The target is a TerD family protein from Pseudomonas.

Target sequence: MNNVVATSITLAKREKLSLKKARPSLTEVSVAITWHVSDKKGPSVDVDLSALMLDENNRILTEQDFIYYGQHASPEGSVLYLGDNQTGSKEGDEGVSEAIKVTLNNVPERVKRILFVVTIDEAVKRRQTFEKAKNAVAQLFDKSNDQEIARWPLKDDYKEDSAMLMCDLHRNGNGWDYEPIGQGYQGDLEGICKDHGLVFG

Starting nanobody, numbered sequentially along the chain: QVQLQESGGGLVQSGGSLRLSCAASRNILNFRFSGWYRQAPGNQRELVASIMRLGLRLYVDSVKGRFTISRDIAENTVYLQMNSLNPEDTAVYYCKGYEKRNGERYDYWGKGTQVTVSS

Co-folded model of the target and the binder:
Amino acid sequence: MNNVVATSITLAKREKLSLKKARPSLTEVSVAITWHVSDKKGPSVDVDLSALMLDENNRILTEQDFIYYGQHASPEGSVLYLGDNQTGSKEGDEGVSEAIKVTLNNVPERVKRILFVVTIDEAVKRRQTFEKAKNAVAQLFDKSNDQEIARWPLKDDYKEDSAMLMCDLHRNGNGWDYEPIGQGYQGDLEGICKDHGLVFG
Amino acid sequence: QVQLQESGGGLVQSGGSLRLSCAASRNILNFRFSGWYRQAPGNQRELVASIMRLGLRLYVDSVKGRFTISRDIAENTVYLQMNSLNPEDTAVYYCKGYEKRNGERYDYWGKGTQVTVSS
Repeated sequence: MNNVVATSITLAKREKLSLKKARPSLTEVSVAITWHVSDKKGPSVDVDLSALMLDENNRILTEQDFIYYGQHASPEGSVLYLGDNQTGSKEGDEGVSEAIKVTLNNVPERVKRILFVVTIDEAVKRRQTFEKAKNAVAQLFDKSNDQEIARWPLKDDYKEDSAMLMCDLHRNGNGWDYEPIGQGYQGDLEGICKDHGLVFG
Repeated sequence: QVQLQESGGGLVQSGGSLRLSCAASRNILNFRFSGWYRQAPGNQRELVASIMRLGLRLYVDSVKGRFTISRDIAENTVYLQMNSLNPEDTAVYYCKGYEKRNGERYDYWGKGTQVTVSS
């Protein structure tokens, strides 16, 4: 007898999802952004995903708590940059994704929030914004079986933005909530880092 | 195609200093970041310090305050100044440059330079 497996839910902007309630046995998640590669002429948009592990004041305490293309793992290994994939859609459509894995119970207690940001490198020079990534979707996966837990399609108009606070994981009691954010910026990754306590050298 | 060449490693006593250099065969501003990594025997290669294209510098806790990453854009060279060295800094040090264009990742690594810190 075949049972229907739990299906992914579509979240609204700022709609919290309690991971403890939705999936009580969840240990590892993958936070991803997926978009479709255009076959148009000209350069394709290159989206990077990064994670900032933040304290109760929304600041990075140690520079090792910043996970990006240059630092793939937090010191204890609980947040791990996975890079990109050829496919990020469960429907089997060709897409590109960037993903970061989080082992929830191993995240240090000092970390109250993990902020996931997406950025376009050299956006001004290349005249690129998230307008060129109109089919982008933020996704959350159970990493133990690669099943999608939740998704949030980026439907808002980000035509002026080159950076975005995409979503976060934040502590709620003895569990974690996932929350889409969707706050756009005209900026870059280094600017977002500075806003959260990293200082240019 | 892109080449990175480290130099400046060697044997030094605890408390000493070394300066590592990484000469790149192309403009280092094409990299989204440049970085120094190290690998001690039996360990995984770990990030030590990085400098992003616009100048943000990042360090792991074990070297912060002792190591300084810098660059000379005109000479296409990235540096690691290592002060107050201790035996735990003994490792092969690798230079990395990173690009991503049209969805493709390009990791460029040097061959490494040995740093040995005697007690």

All structures and binding outcomes here are computed, and none has been measured.

Step 1 is L54I/R105Y. The binder's Leu54, in CDR2, rests against target Glu190 and hydrogen-bonds to it through the backbone. Arg105, in CDR3, forms salt bridges with target Asp84 and Glu98 and a hydrogen bond with Tyr81. The variant underperforms in silico and cannot be placed reliably. Losing a positive charge beside acidic residues is a plausible cause, though the two mutations are not separated.

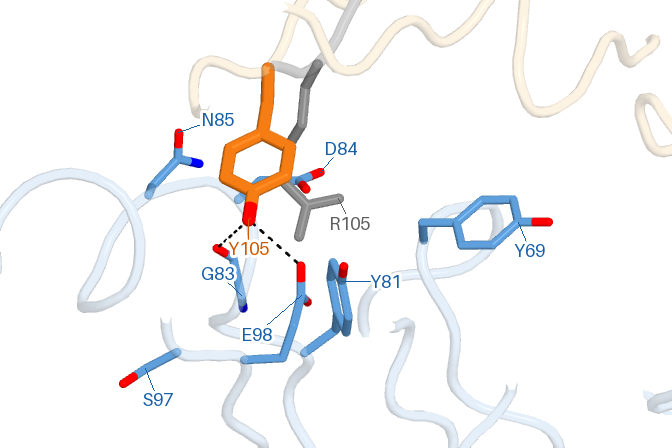
R105Y near target Tyr81, Asp84 and Glu98, with the old side chain gray, the new one orange and target residues blue. Dashes in these pictures mark polar contacts in a single prediction; a bond that most other predictions lack is treated as absent in the text.

Step 2, R32N/R105P, replaces Arg105 along with CDR1's Arg32, which pairs with target Asp46, Asp48 and Asp121. It is predicted to bind more weakly, with an uncertain pose. Neither asparagine nor proline can form salt bridges, which may explain the loss.

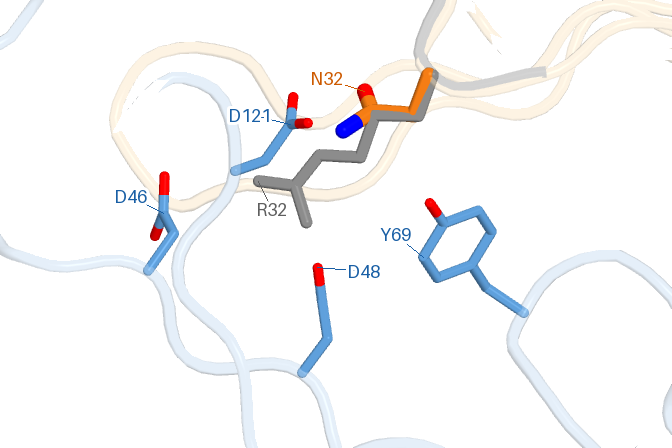
R32N laid onto the earlier pose, near target Asp46, Asp48, Tyr69 and Asp121.

Step 3 makes S50K/R53S in CDR2, where Ser50 hydrogen-bonds to target Tyr68 and Arg53 pairs with target Asp121 and Glu122. The change is computed to be unfavorable, and no dependable pose emerges. Serine gives up the charge pairing, while lysine may be too long for the space beside Tyr68.

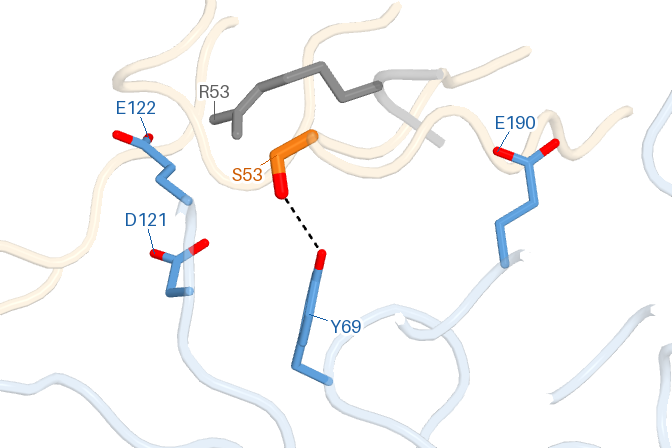
R53S near target Asp121 and Glu122.

Step 4 is F33W/G55S/R57S. The binder's Phe33 lies against target Tyr69 and Gly70, the Gly55 backbone bonds to target Glu190, and Arg57 touches target Gly201. This variant underperforms in silico, with its placement unresolved. Added bulk at position 33 or 55 could be responsible.

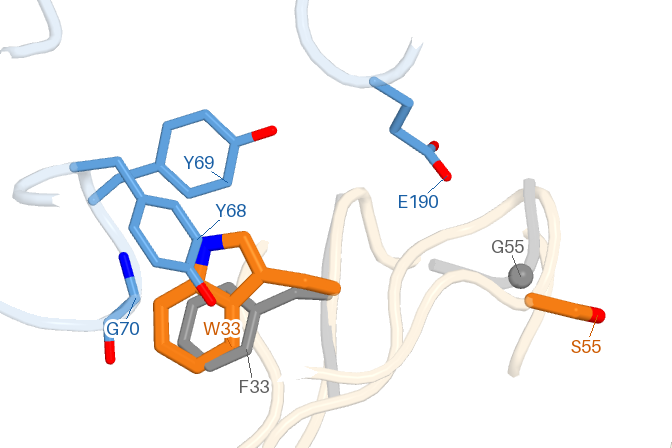
F33W/G55S laid onto the earlier pose, near target Tyr69, Gly70 and Glu190.

Step 5, F33S/G55Y/K100G, alters the same Phe33 and Gly55, plus CDR3's Lys100, which pairs with target Asp48 and Glu98 and bonds to the Val47 backbone. Weaker binding is predicted, and the pose is unreliable. Removing the lysine's charge is one likely cost, although either other mutation could contribute.

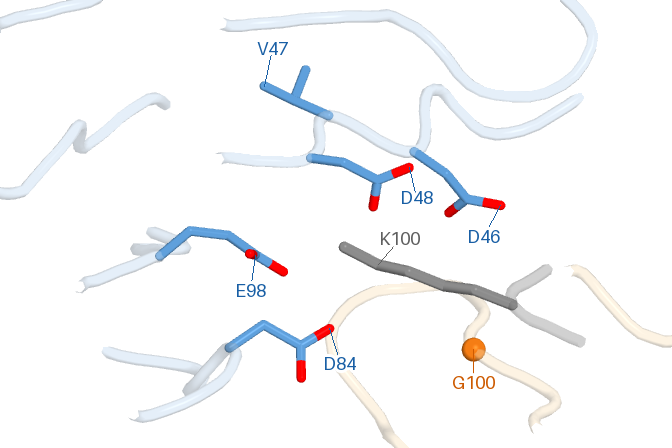
K100G near target Val47, Asp48 and Glu98.

Step 6 is M52F/N102D. In CDR2, Met52 contacts target Tyr68, Leu189 and Glu190, while in CDR3, Asn102 hydrogen-bonds to target Ser44 and Asp46. The pair is predicted to bind more tightly and becomes the working design. Phe52 sits against Tyr68, Glu190 and Phe200, and binder Leu58 also reaches Phe200. Asp102 only grazes its partners, and binder Leu54 loses Glu190. Better aromatic packing probably drives the gain, but neither mutation is tested alone.

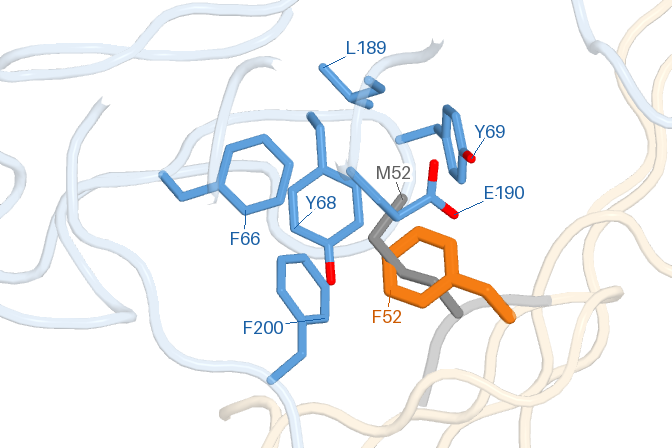
M52F among target Tyr68, Leu189, Glu190 and Phe200.

Step 7 makes L54R, at a CDR2 leucine that now has no steady target contact. It outperforms in silico and is carried forward. Arg54 forms a salt bridge with target Asp188, restores the backbone bond to Glu190 and lies against Glu190 and Phe200. Arginine seems to suit this spot because its long stem can pack while its charged tip reaches an acid.

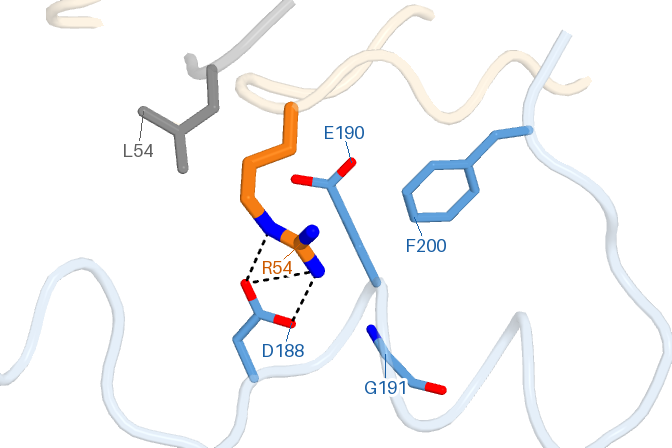
L54R near target Asp188, Glu190 and Phe200.

Step 8 is G55Q/D102E. The binder's Gly55 and Asp102 make backbone hydrogen bonds to target Glu190 and Asp46, respectively. The variant is predicted to bind much more weakly. The pose shifts, and neither new residue holds a steady contact. Longer side chains may be hard to fit where the backbone itself meets the target.

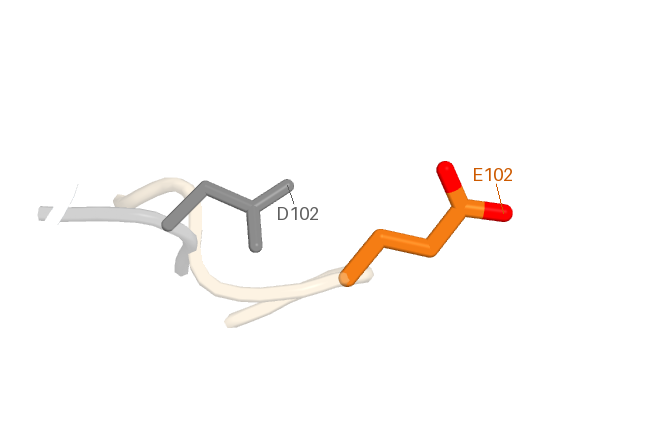
D102E with the old binder laid onto the new pose, and no target residue close enough to draw.

Step 9, N30S/F52Y, changes CDR1's Asn30, which has no steady contact, and Phe52, now nestled against target Tyr68, Tyr69 and Glu190. It is computed to be strongly unfavorable and yields no trustworthy pose. Tyrosine's extra hydroxyl may crowd a snug site, though an effect of Ser30 on the loop cannot be excluded.

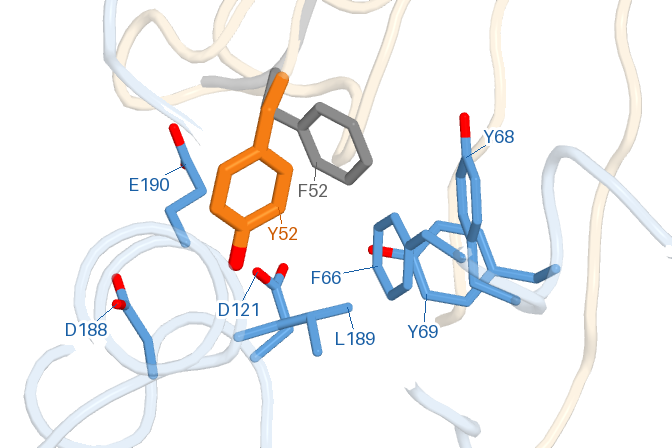
F52Y laid onto the earlier pose, near target Tyr68, Tyr69 and Glu190.

Step 10 is Y98L, at a CDR3 tyrosine that leans on target Tyr69. The variant underperforms in silico. Leu98 still touches Tyr69, but binder Arg54 loses target Phe200 and binder Leu56 loses target Leu198. An aromatic ring may support the binder's orientation better than leucine does.

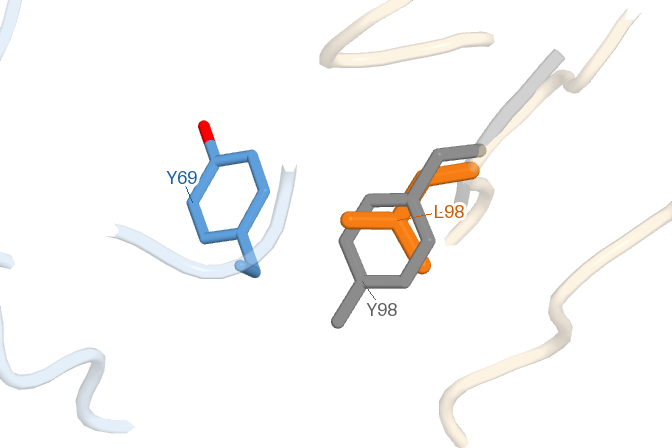
Y98L beside target Tyr69.

Step 11 is R32Q/R57L/L58N. The binder's Arg32 pairs with target Asp48 and Asp121, Arg57 bonds to the target's Gly201 backbone, and Leu58 contacts target Glu63, Phe66, Tyr68 and Leu198. Much weaker binding is predicted, with no reliable placement. Losing Arg32's charge and putting a polar amide into a largely hydrophobic patch are both plausible causes.

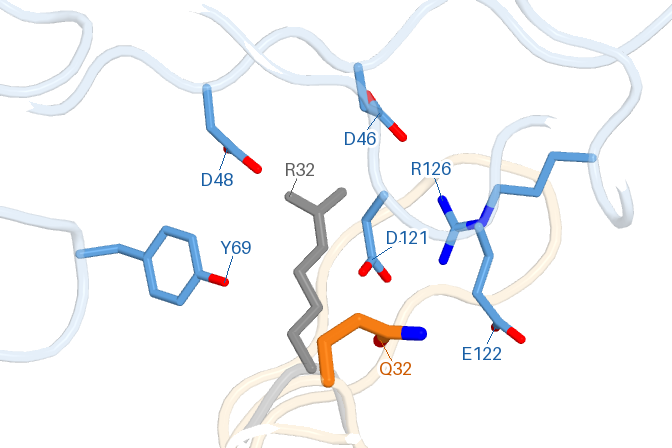
R32Q laid onto the earlier pose, near target Asp48, Tyr69 and Asp121.

Step 12 makes R53K/G55R/Y59M in CDR2. Arg53 pairs with target Asp121 and Glu122, while the Gly55 and Tyr59 backbones bond to target Glu190 and Glu63, respectively. The variant underperforms by a wide margin in silico, and its pose is uncertain. Lysine keeps the charge at position 53, so suspicion falls on its shorter reach or on replacing Gly55.

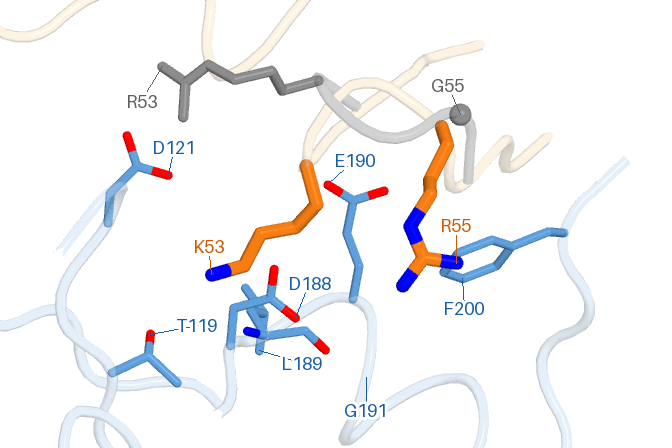
R53K/G55R laid onto the earlier pose, near target Asp121, Asp188 and Glu190.

Step 13 is F33D/R57L. The binder's Phe33 rests on target Tyr69 and Gly70, and Arg57 touches and hydrogen-bonds to target Gly201. This combination is computed to be favorable and becomes the working design. Asp33 hydrogen-bonds to Tyr69, while Leu57 lies against Phe200 and Gly201 and pairs backbone to backbone with Val199. Either a polar partner for the tyrosine or a closer fit to the target's C-terminus could explain the gain. Leu57's presence here also suggests that step 11 suffered from its other mutations.

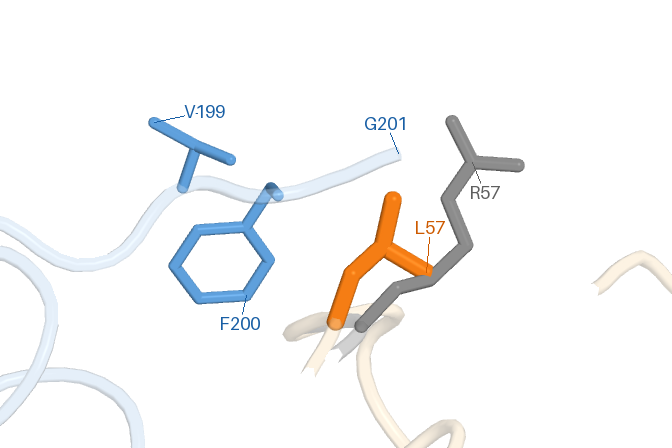
R57L beside target Val199, Phe200 and Gly201.

Step 14 makes E99R/G103N/R105P in CDR3. Glu99 has no steady contact, the Gly103 backbone bonds to target Asp46, and Arg105 engages target Tyr81, Asp84 and Glu98. The variant is predicted to bind much more weakly. The pose moves, leaving Arg99 and Pro105 without steady partners and Asn103 just brushing target Val37 and Asp93. Proline removes the charge and constrains the backbone, which may dislodge the loop.

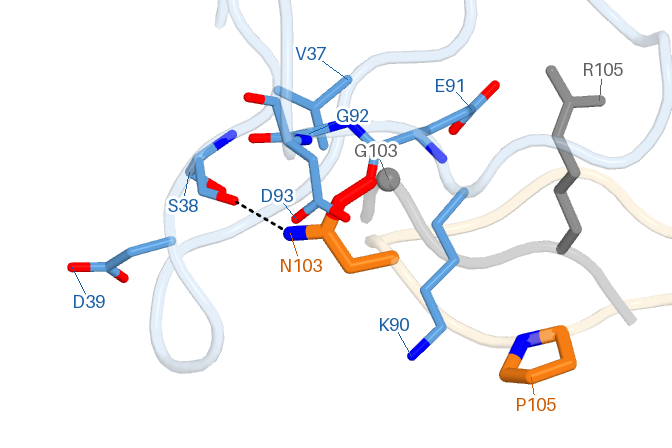
G103N/R105P with the old binder laid onto the new pose, near target Val37 and Asp93.

Step 15, G103L/R105L, again replaces the binder's Gly103, which bonds to target Asp46, and Arg105, which pairs with target Asp84 and Glu98. It is computed to be highly unfavorable, and the binder has no dependable placement. Leucines are probably a poor match for this acidic surface.

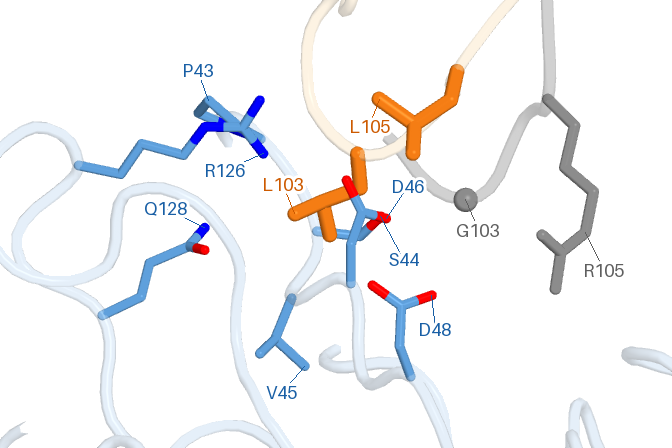
G103L/R105L laid onto the earlier pose, near target Ser44, Asp46 and Asp48.

Step 16 is S34T/E99R/G103N. The binder's Ser34, in CDR1, and Glu99 have no steady contacts, and Gly103 makes its backbone bond to target Asp46. The variant outperforms in silico and becomes the working design. Asn103 keeps that bond, Thr34 and Arg99 find no steady partners, and binder Asp102 now sits near the like-charged Asp46. These contacts do not explain the gain, though a more positive CDR3 may suit the acidic target. Step 14 shares E99R/G103N, which points to R105P as the problem there, although Thr34 also differs.

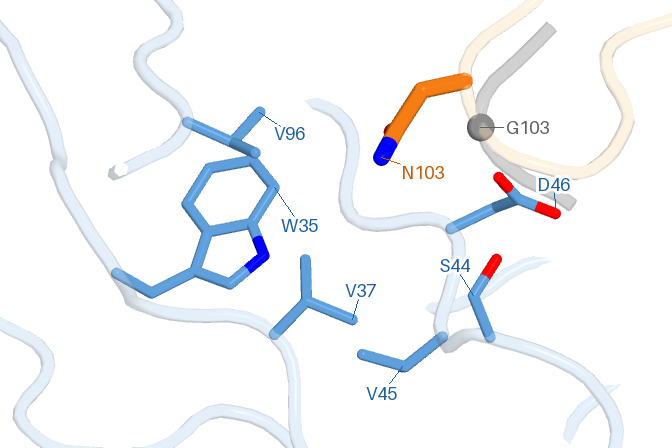
G103N near target Ser44, Val45 and Asp46.

Step 17 is N30D, at a CDR1 asparagine with no steady target contact. Predicted binding is essentially unchanged, and the mutation is not kept. Asp30 also stays clear of the target, which likely explains the indifference.

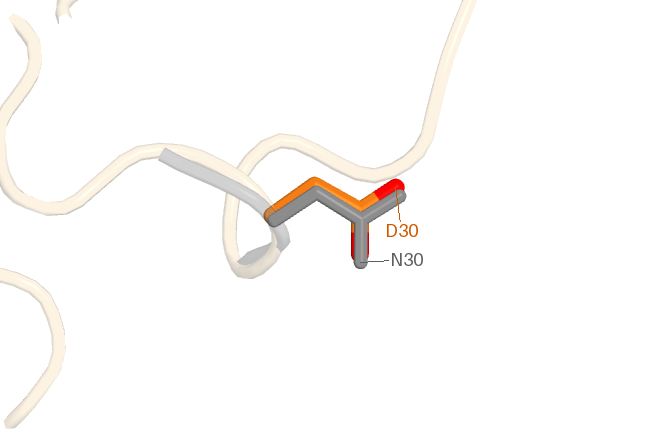
N30D, with no target residue close enough to draw.

The best design is the one from step 16, carrying F33D/S34T/M52F/L54R/R57L/E99R/N102D/G103N. It far outperforms the starting nanobody in silico, and its interface is predicted with confidence.

Final sequence: QVQLQESGGGLVQSGGSLRLSCAASRNILNFRDTGWYRQAPGNQRELVASIFRRGLLLYVDSVKGRFTISRDIAENTVYLQMNSLNPEDTAVYYCKGYRKRDNERYDYWGKGTQVTVSS

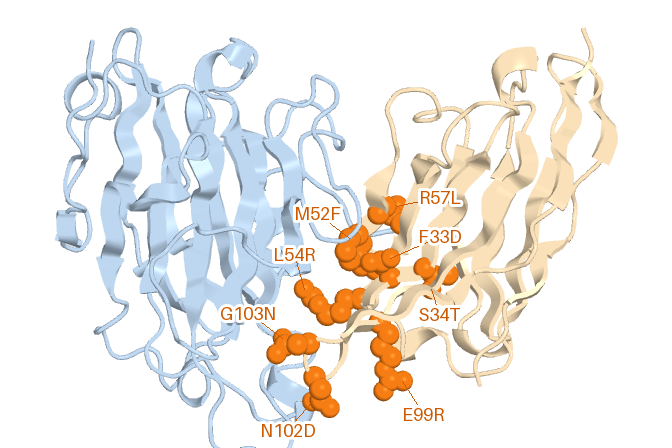
The final complex, with the target pale blue, the binder pale orange and the mutated side chains as orange spheres.

The predictions favor a binder that meets this target's acidic residues with long, positive side chains. On the binder, Arg32 faces Asp48 and Asp121, Arg53 faces Asp121 and Glu122, Arg54 faces Asp188, Lys100 faces Asp48 and Glu98, and Arg105 faces Glu98. Only Arg54 is tested in isolation, but every variant replacing one of the others underperforms in silico.

The target's Phe66, Tyr68, Leu198 and Phe200 appear to want hydrophobic partners, supplied by binder Phe52, Leu56, Leu57 and Leu58. Target Tyr69 favors an aromatic ring over leucine at binder position 98 and accepts a hydrogen bond with Asp33. Backbone bonds from CDR2 to target Glu190 and Val199, and from CDR3 to target Asp46, complete the core of the interface.

The predictions argue against removing those positive charges or replacing binder Gly55, and more tentatively against tyrosine at position 52 or a polar residue at 58. These warnings rest on combined mutations, so each is a lead that still needs its own test.